Client: What is the starting design, and how does it sit on the target?

Consultant: It is a nanobody (VHH) aimed at an actinomycete cysteine dioxygenase, and it has no reliably placed pose. All structures and outcomes here are computed rather than measured, with binding effects predicted by scoring modelled interfaces.

The target sequence: MSPRRRRHALPLAQLVEQATCVAEQVRAELHSVHADPDERWHVRLHHDADVDVWLISWTEEQGTQLHGHGGSSGAFTVVAGELDELVWDPAARELEESTRTRGDVVAFGPGYVHDVRNTREATAVSVHVYSPPLERMDFFDVERGSDGADQLVRLAHVWSDDPEIAAPESVRGPAAGRVAS

The starting nanobody: QVQLVESGGGLVQAGGSLRLSCAASGRTKGIYAMGWFRQAPGKEREFVAAIYWFTDYTYYADSVKGRFTISRDNAKNTVYLQMNSLKPEDTAVYYCAALKGRSYYSTTEEDYDYWGQGTQVTVSS

The predicted pose of the binder on its target:
């Protein structure tokens, strides 16, 4: 068994600061933003040993599946528009819904499981920061348990550096581990 | 709006096989799972099988595990249910359903957004 090298993980406060700073740069038009109604548009703005930074646009009905971030911590912030987020609460054993609006910042640790979607006609834009850099995703379902509480069910692992992998028909990639489109 | 059309139903003897198809058309973006449900005469509709669109992960009701296989063809927006070792208890109208906008509760009928008209499967003893 080969030894595994762990990358340096930045503190959540630094991830929040980076997401906020990049969001300000996007609002100042220092980064080009595009949108594609057929495939969730995204670009990696920065990547090093400790962190990567992604800029994502979401047209109407674009979203993710319920997923985890492969052990990375992160932060994301909404630059424009609105996003609905569902978050798995393991203590309450339920999904919690939030609407994320311009300027909201969400910071999270390695076990965070969520689903993000734009249910509005207006395109949303968000900045996502991961530390260590995002290298894999886990996907989940929820089942109603016989004991009356919901259960989080892991479906698959996907090795990808495409953050927040989106709707199946527009974000079908090849095998895990390749750069997504 | 998504339209679902089932096909492949019919009459078959116990121990036989059938393959059901469900073609999805219309605004199919955002479909995260498709499933099969069935309703026997005088009974409530029940879950049979589901497949996640992105990962191809599958679920089965206990009563059909090992006998039924759900699969899909993304190029055709089509889901299949291969039914083997059929029993008279499998007699029902089989419905295809699509889960759009959410990727959870794939076994819960109330959470599915779109439904087909159903196809009859009759298994004679």
């Amino acid at each position: 068994m080969s030894p595994r090298r762990r990358r340096h993980a930045l503190p959540l406060a630094q991830l929040v600061e980076q997401a906020t700073c990049v969001a300000e740069q996007v609002r100042a038009e220092l980064h080009s933003v595009h949108a594609d109604p057929d495939e969730r548009w995204h670009v990696r703005l920065h990547h090093d040993a400790d962190v990567d930074v992604w800029l994502i646009s979401w047209t109407e009905e674009q979203g993710t599946q319920l997923h985890g971030h492969g052990g990375s911590s992160g932060a994301f912030t909404v630059v424009a528009g609105e996003l609905d987020e569902l978050v798995w609460d393991p203590a309450a054993r339920e999904l919690e819904e939030s609407t994320r609006t311009r300027g909201d910042v969400v910071a999270f640790g390695p076990g965070y499981v969520h689903d993000v979607r734009n249910t509005r006609e207006a395109t949303a834009v968000s900045v996502h920061v991961y530390s260590p850099p995002l290298e894999r995703m886990d996907f989940f379902d929820v089942e109603r348990g016989s004991d009356g509480a919901d259960q989080l069910v892991r479906l698959a692992h996907v090795w990808s550096d495409d953050p927040e992998i989106a709707a199946p028909e527009s974000v079908r990639g090849p095998a895990a581990g390749r750069v997504a489109s | 709006q998504v339209q679902l059309v089932e096909s492949g139903g019919g009459l078959v003897q116990a121990g036989g096989s059938l393959r059901l198809s469900c073609a999805a058309s219309g605004r199919t973006k955002g479909i995260y799972a498709m499933g099969w449900f069935r309703q026997a005469p005088g009974k409530e509709r029940e879950f049979v099988a589901a497949i996640y669109w992105f990962t191809d992960y599958t679920y089965y009701a206990d009563s059909v595990k090992g006998r039924f296989t759900i699969s899909r063809d993304n190029a055709k927006n089509t889901v299949y249910l291969q039914m083997n070792s059929l029993k008279p208890e499998d007699t029902a109208v089989y419905y295809c359903a699509a889960l759009k906008g959410r990727s959870y509760y794939s076994t819960t009928e109330e959470d599915y957004d779109y439904w087909g008209q159903g196809t009859q499967v009759t298994v004679s003893s």

Numbering runs sequentially along each chain, not by an antibody scheme. Replacements are always in the binder.

Client: What does Y52L in CDR2 do?

Consultant: It scores below the start. Neither version docks convincingly, so contacts cannot explain why.

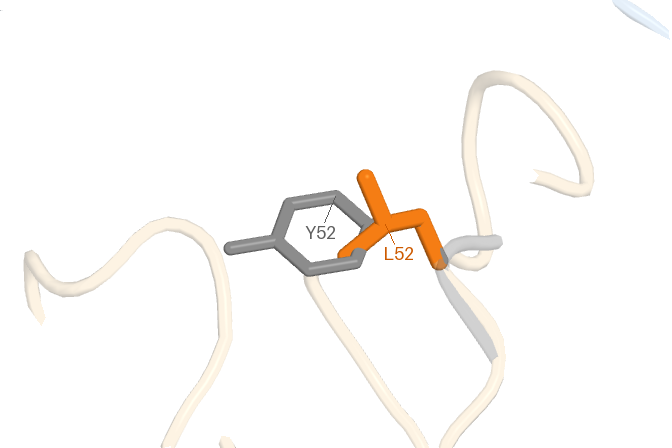
Y52L, with the old binder overlaid on the new pose and no target residue near enough to draw; close-ups show old side chains gray, new ones orange and target residues blue. Only one of the repeated predictions is pictured each time, with dashes for its possible hydrogen bonds; a bond that most other predictions lack is treated as absent in the text.

Client: And S103I in CDR3?

Consultant: Predicted affinity is lower. The pose remains uncertain, leaving no contacts to interpret.

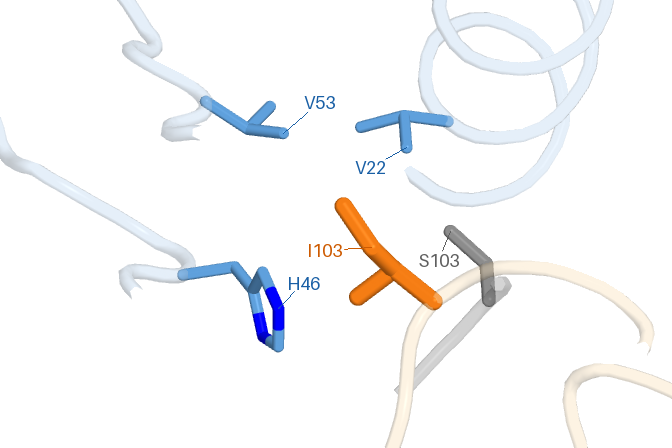
S103I, with the old binder overlaid on the new pose, near target V22, H46 and V53.

Client: How about Y105R, also in CDR3?

Consultant: That comes out ahead in the prediction and becomes the best design so far. A defined pose appears, with arginine lying against target V142 and forming a salt bridge with D150. That pairing plausibly anchors the loop, despite the target's positive R144 nearby.

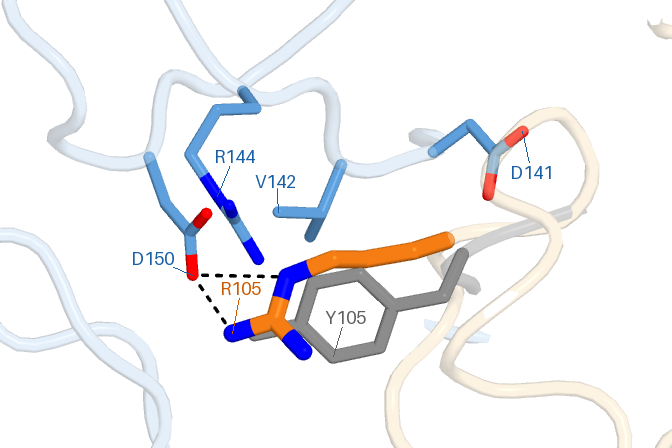
Y105R with target V142, R144 and D150.

Client: What if that design gets G101W in CDR3?

Consultant: The candidate scores below it. Glycine makes no consistent target contact, and with tryptophan the pose becomes unreliable. This version of the loop may not accommodate the bulk.

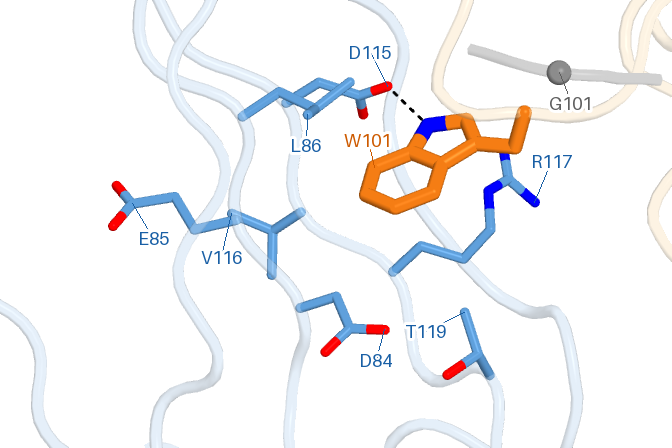
G101W with target D84, L86, D115 and R117.

Client: And R102S next door?

Consultant: It is predicted to destabilize the complex. The arginine rests against target L86 and R117 and forms salt bridges with E97 and D115. Short, neutral serine cannot replace those bridges, which may be why no clear pose survives.

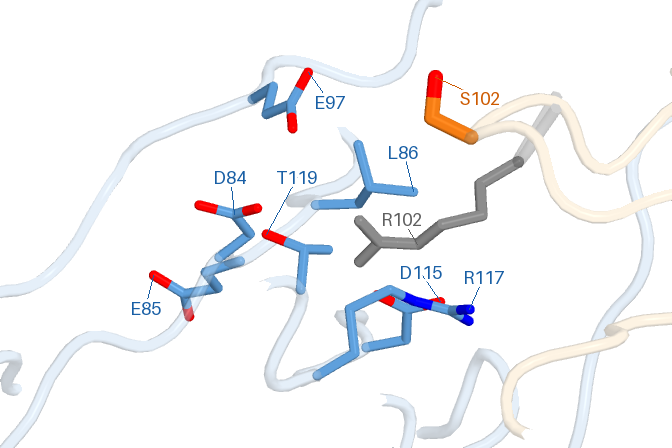
R102S with target L86, E97, D115 and R117.

Client: What happens with Y57I in CDR2?

Consultant: Predicted affinity is higher, so I57 joins R105 in the best design so far. Tyrosine lies along target L155, A156 and H157, hydrogen-bonding to the A156 backbone. With isoleucine the pose shifts, and the side chain meets Q65, F139 and H157. Binder F54 also gains target Q62 and G63, and binder Y59 hydrogen-bonds to E143. The smaller side chain seems to let CDR2 seat better.

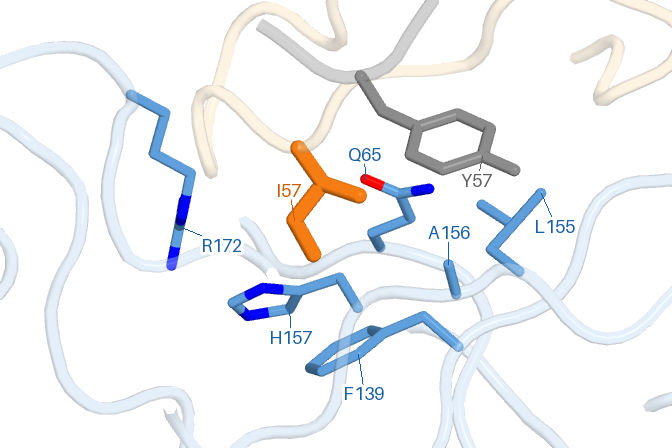
Y57I with target Q65, F139, L155 and H157.

Client: What about Y52F, G101W and Y104P together?

Consultant: This candidate scores above the best design so far, and all three carry forward. F52 gives up tyrosine's hydrogen bond to target D141 but presses against Q65, D141 and L155. W101 spreads over the target strands around L86 and R117 and hydrogen-bonds to D115. P104 drops tyrosine's hydrogen bonds to L66, D115 and R117, touches L86 and L95, and keeps the backbone pairing with V142. Binder R102 trades target D115 for D84, and binder Y32 bonds to the L66 backbone.

Tryptophan alone scores lower, so its effect evidently depends on context, and no single replacement can take the credit.

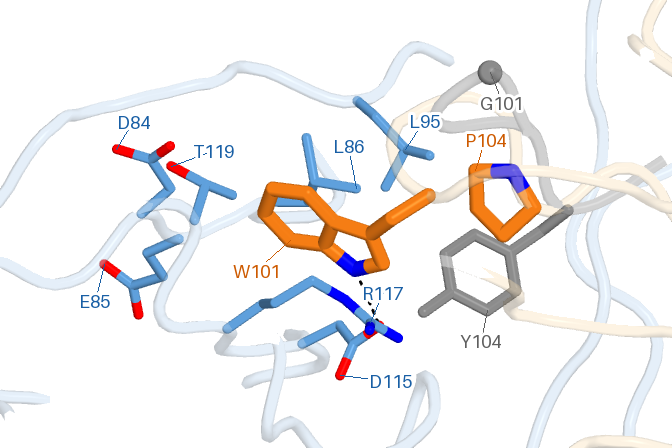
Y104P and G101W with target L86, L95, D115 and R117.

Client: Suppose we make F52Y, I57Y and W101G?

Consultant: That falls far behind in the prediction. With no dependable pose, F52's contacts, I57's hold on target F139, L155 and H157, and the broad W101 patch all disappear from the model. Their shares of the loss cannot be separated.

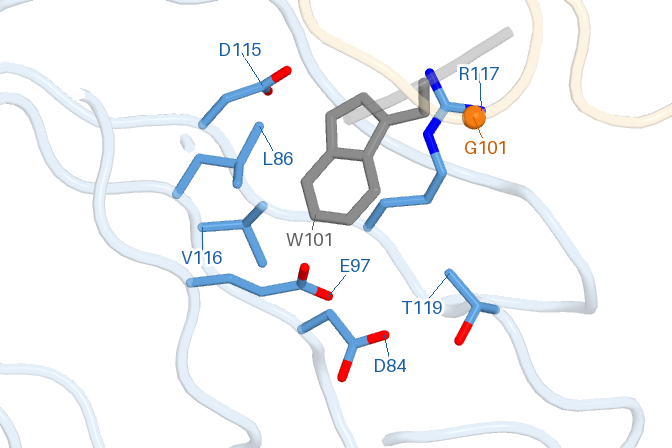
W101G, overlaid on the earlier design's pose, with target L86, D115 and R117.

Client: And F52Y with Y59Q and S106R?

Consultant: Predicted affinity is much lower. Y52 bonds to the target's F140 backbone but no longer leans on D141 or L155. Q59 keeps the hydrogen bond to E143 without the ring's packing against E143 and L155. R106 swaps serine's side-chain and backbone hydrogen bonds to D141 for a salt bridge, and binder P104 loses its backbone pairing with V142. The new polar contacts apparently cannot make up for the lost fit.

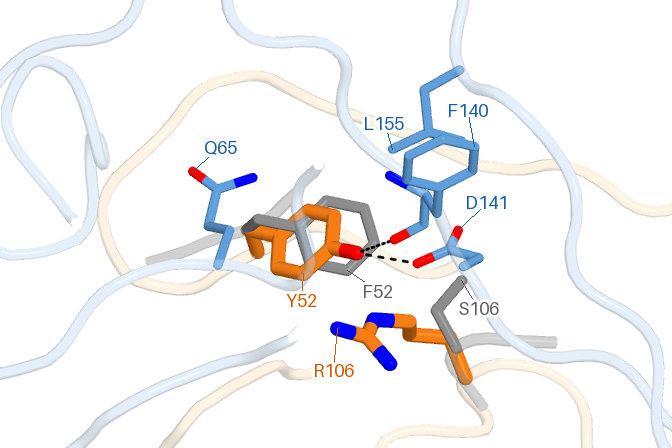
F52Y and S106R with target Q65, F140, D141 and L155.

Client: How do I31L in CDR1 and S106P fare?

Consultant: They score far below the best design so far, and the pose becomes uncertain. I31 only grazes target R117, whereas S106 hydrogen-bonds to D141. Proline has neither a hydroxyl nor a backbone NH, making it the likelier cause, though the pair does not prove it.

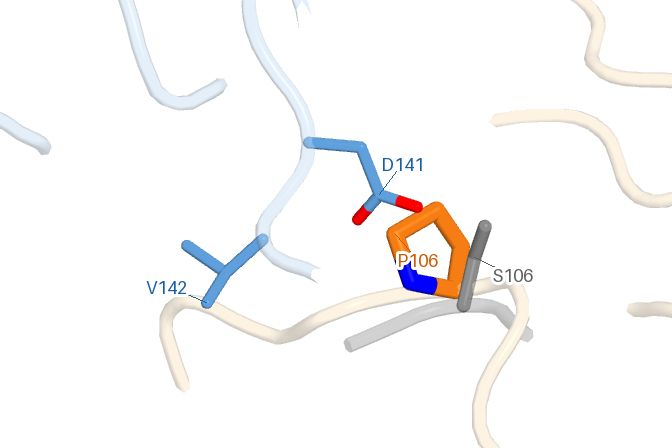
S106P, overlaid on the earlier design's pose, with target D141 and V142.

Client: What does I57Y do alone?

Consultant: It is predicted to destabilize the complex. Tyrosine keeps target L155 and H157 and reaches A156 and E169, but loses F139, while binder F54 slips off Q62. Both direct comparisons favor isoleucine, perhaps for its fit against F139.

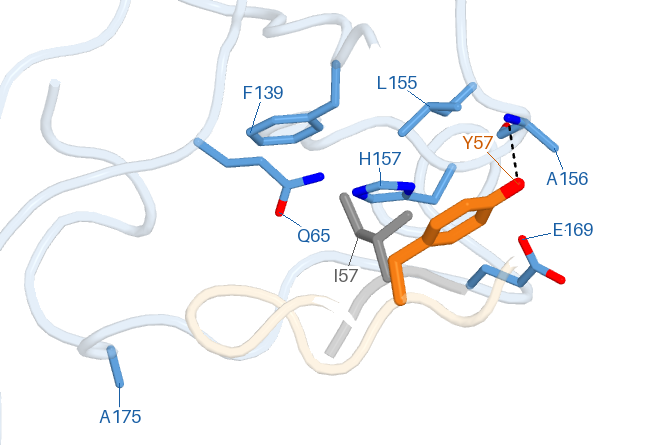
I57Y with target F139, L155, H157 and E169.

Client: And T55I in CDR2 with T107V in CDR3?

Consultant: The pair comes out far behind in the prediction. I55 still touches target Q65 but lacks threonine's hydrogen bond to it, while V107 touches E143 as before. Binder Y32 loses its bond to the L66 backbone, and binder F54 leaves Q62 and G63. The missing hydroxyl at 55 is a plausible cause, though it is not isolated.

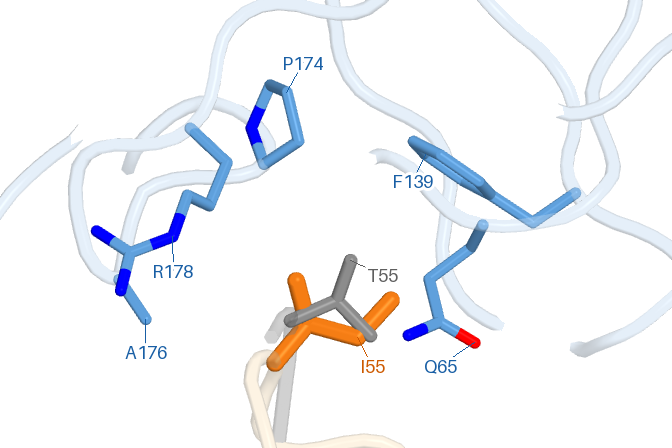
T55I with target Q65 and F139.

Client: What about K29R in CDR1?

Consultant: It scores about level, so lysine stays. Both side chains touch target E61, and arginine adds a salt bridge with E60, apparently worth little on this loop.

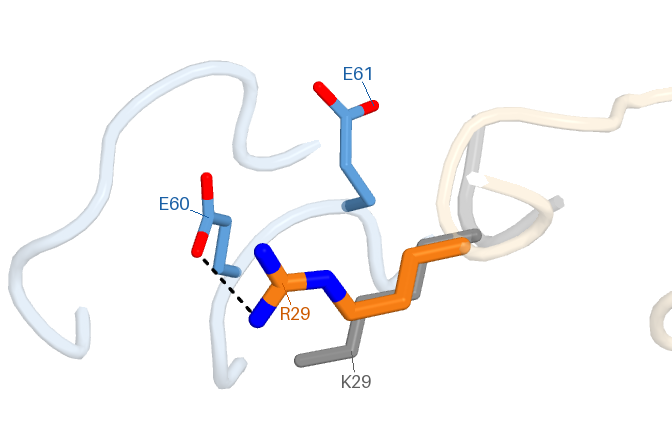
K29R with target E60 and E61.

Client: And F54N in CDR2?

Consultant: Predicted affinity is essentially unchanged, and phenylalanine stays. Asparagine exchanges the ring's contact with target Q62 and G63 for a hydrogen bond to the G63 backbone, while binder R102 loses its bridge to D84. The position seems to accept either chemistry.

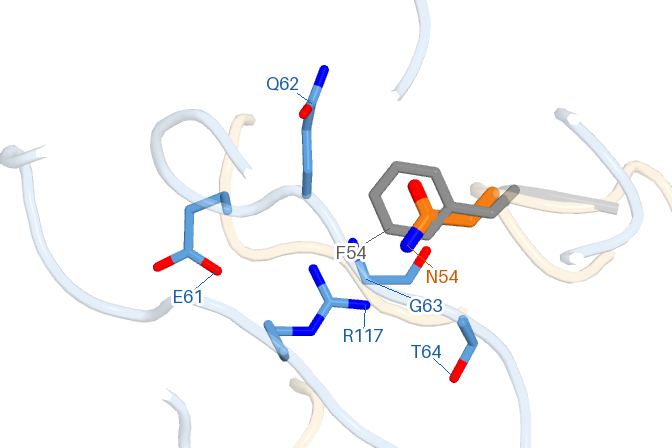
F54N with target Q62 and G63.

Client: How about D56G in CDR2 with P104Y?

Consultant: Together they are predicted to stabilize the complex, giving a new best design so far. Neither residue at 56 contacts the target consistently. Y104 rests on target L95 and V142, without proline's L86 contact or backbone pairing, and binder W101 loses E85 and V116. These contacts do not explain the gain.

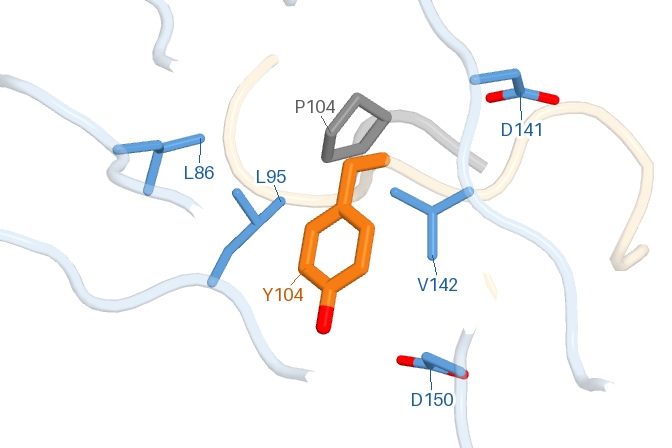
P104Y with target L86, L95 and V142.

Client: What if we then make Y104P?

Consultant: It comes out about even in the prediction, so tyrosine stays. Proline keeps target L95 and restores the backbone pairing with V142, and binder W101 regains E85 and V116. Since position 104 matters little here, the preceding gain probably comes from D56G. Glycine may ease the CDR2 turn or remove an unhelpful charge.

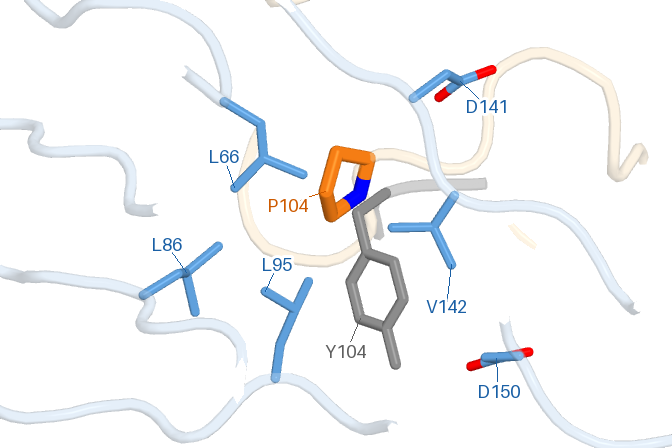
Y104P with target L95 and V142.

Client: And T55S?

Consultant: That scores far below the best design so far. Serine keeps the hydrogen bond to target Q65 but loses threonine's packing against Q65 and F139, and binder Y32 again lets go of the L66 backbone. Taken with the isoleucine candidate, this suggests the site needs both threonine's hydroxyl and its methyl.

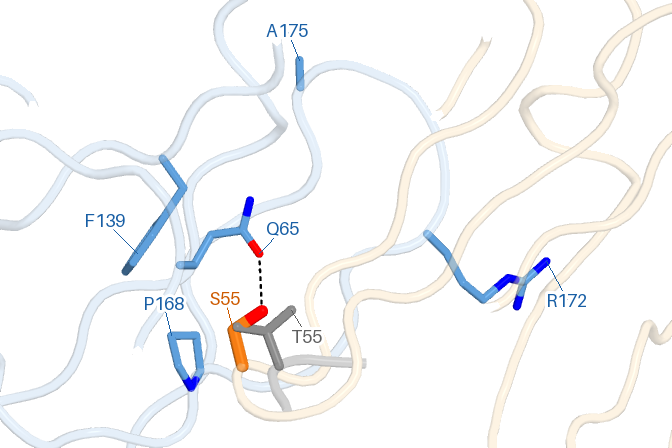
T55S with target Q65 and F139.

Client: Which design is best overall?

Consultant: The one carrying Y52F, D56G, Y57I, G101W and Y105R. It scores far above the start and has a confidently modelled interface, though real binding remains unknown.

Its sequence: QVQLVESGGGLVQAGGSLRLSCAASGRTKGIYAMGWFRQAPGKEREFVAAIFWFTGITYYADSVKGRFTISRDNAKNTVYLQMNSLKPEDTAVYYCAALKWRSYRSTTEEDYDYWGQGTQVTVSS

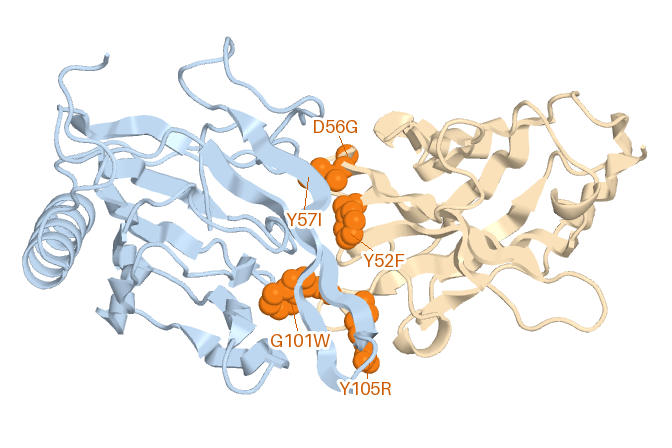
The final complex, with the target pale blue, the binder pale orange and side chains that differ from the start as orange spheres.

Client: So what does this target want from a binder?

Consultant: In CDR3, the predictions favor arginine at 102, facing target D84 and E97, and at 105, facing D150. They also favor a small hydrogen-bonding serine at 106 against D141, and tryptophan at 101 over L86, D115 and R117, though only alongside other replacements.

In CDR2, they favor close packing around target Q65, F139 and L155, using phenylalanine at 52, threonine at 55, isoleucine at 57 and tyrosine at 59, with glycine at 56. Binder Y32's bond to the target's L66 backbone accompanies the highest-scoring designs. Positions 29, 54 and 104 tolerate the alternatives tried.

The predictions argue against serine at 55 or 102, tyrosine at 57 and, on evidence from combined replacements only, tyrosine at 52, isoleucine at 55, and proline or arginine at 106.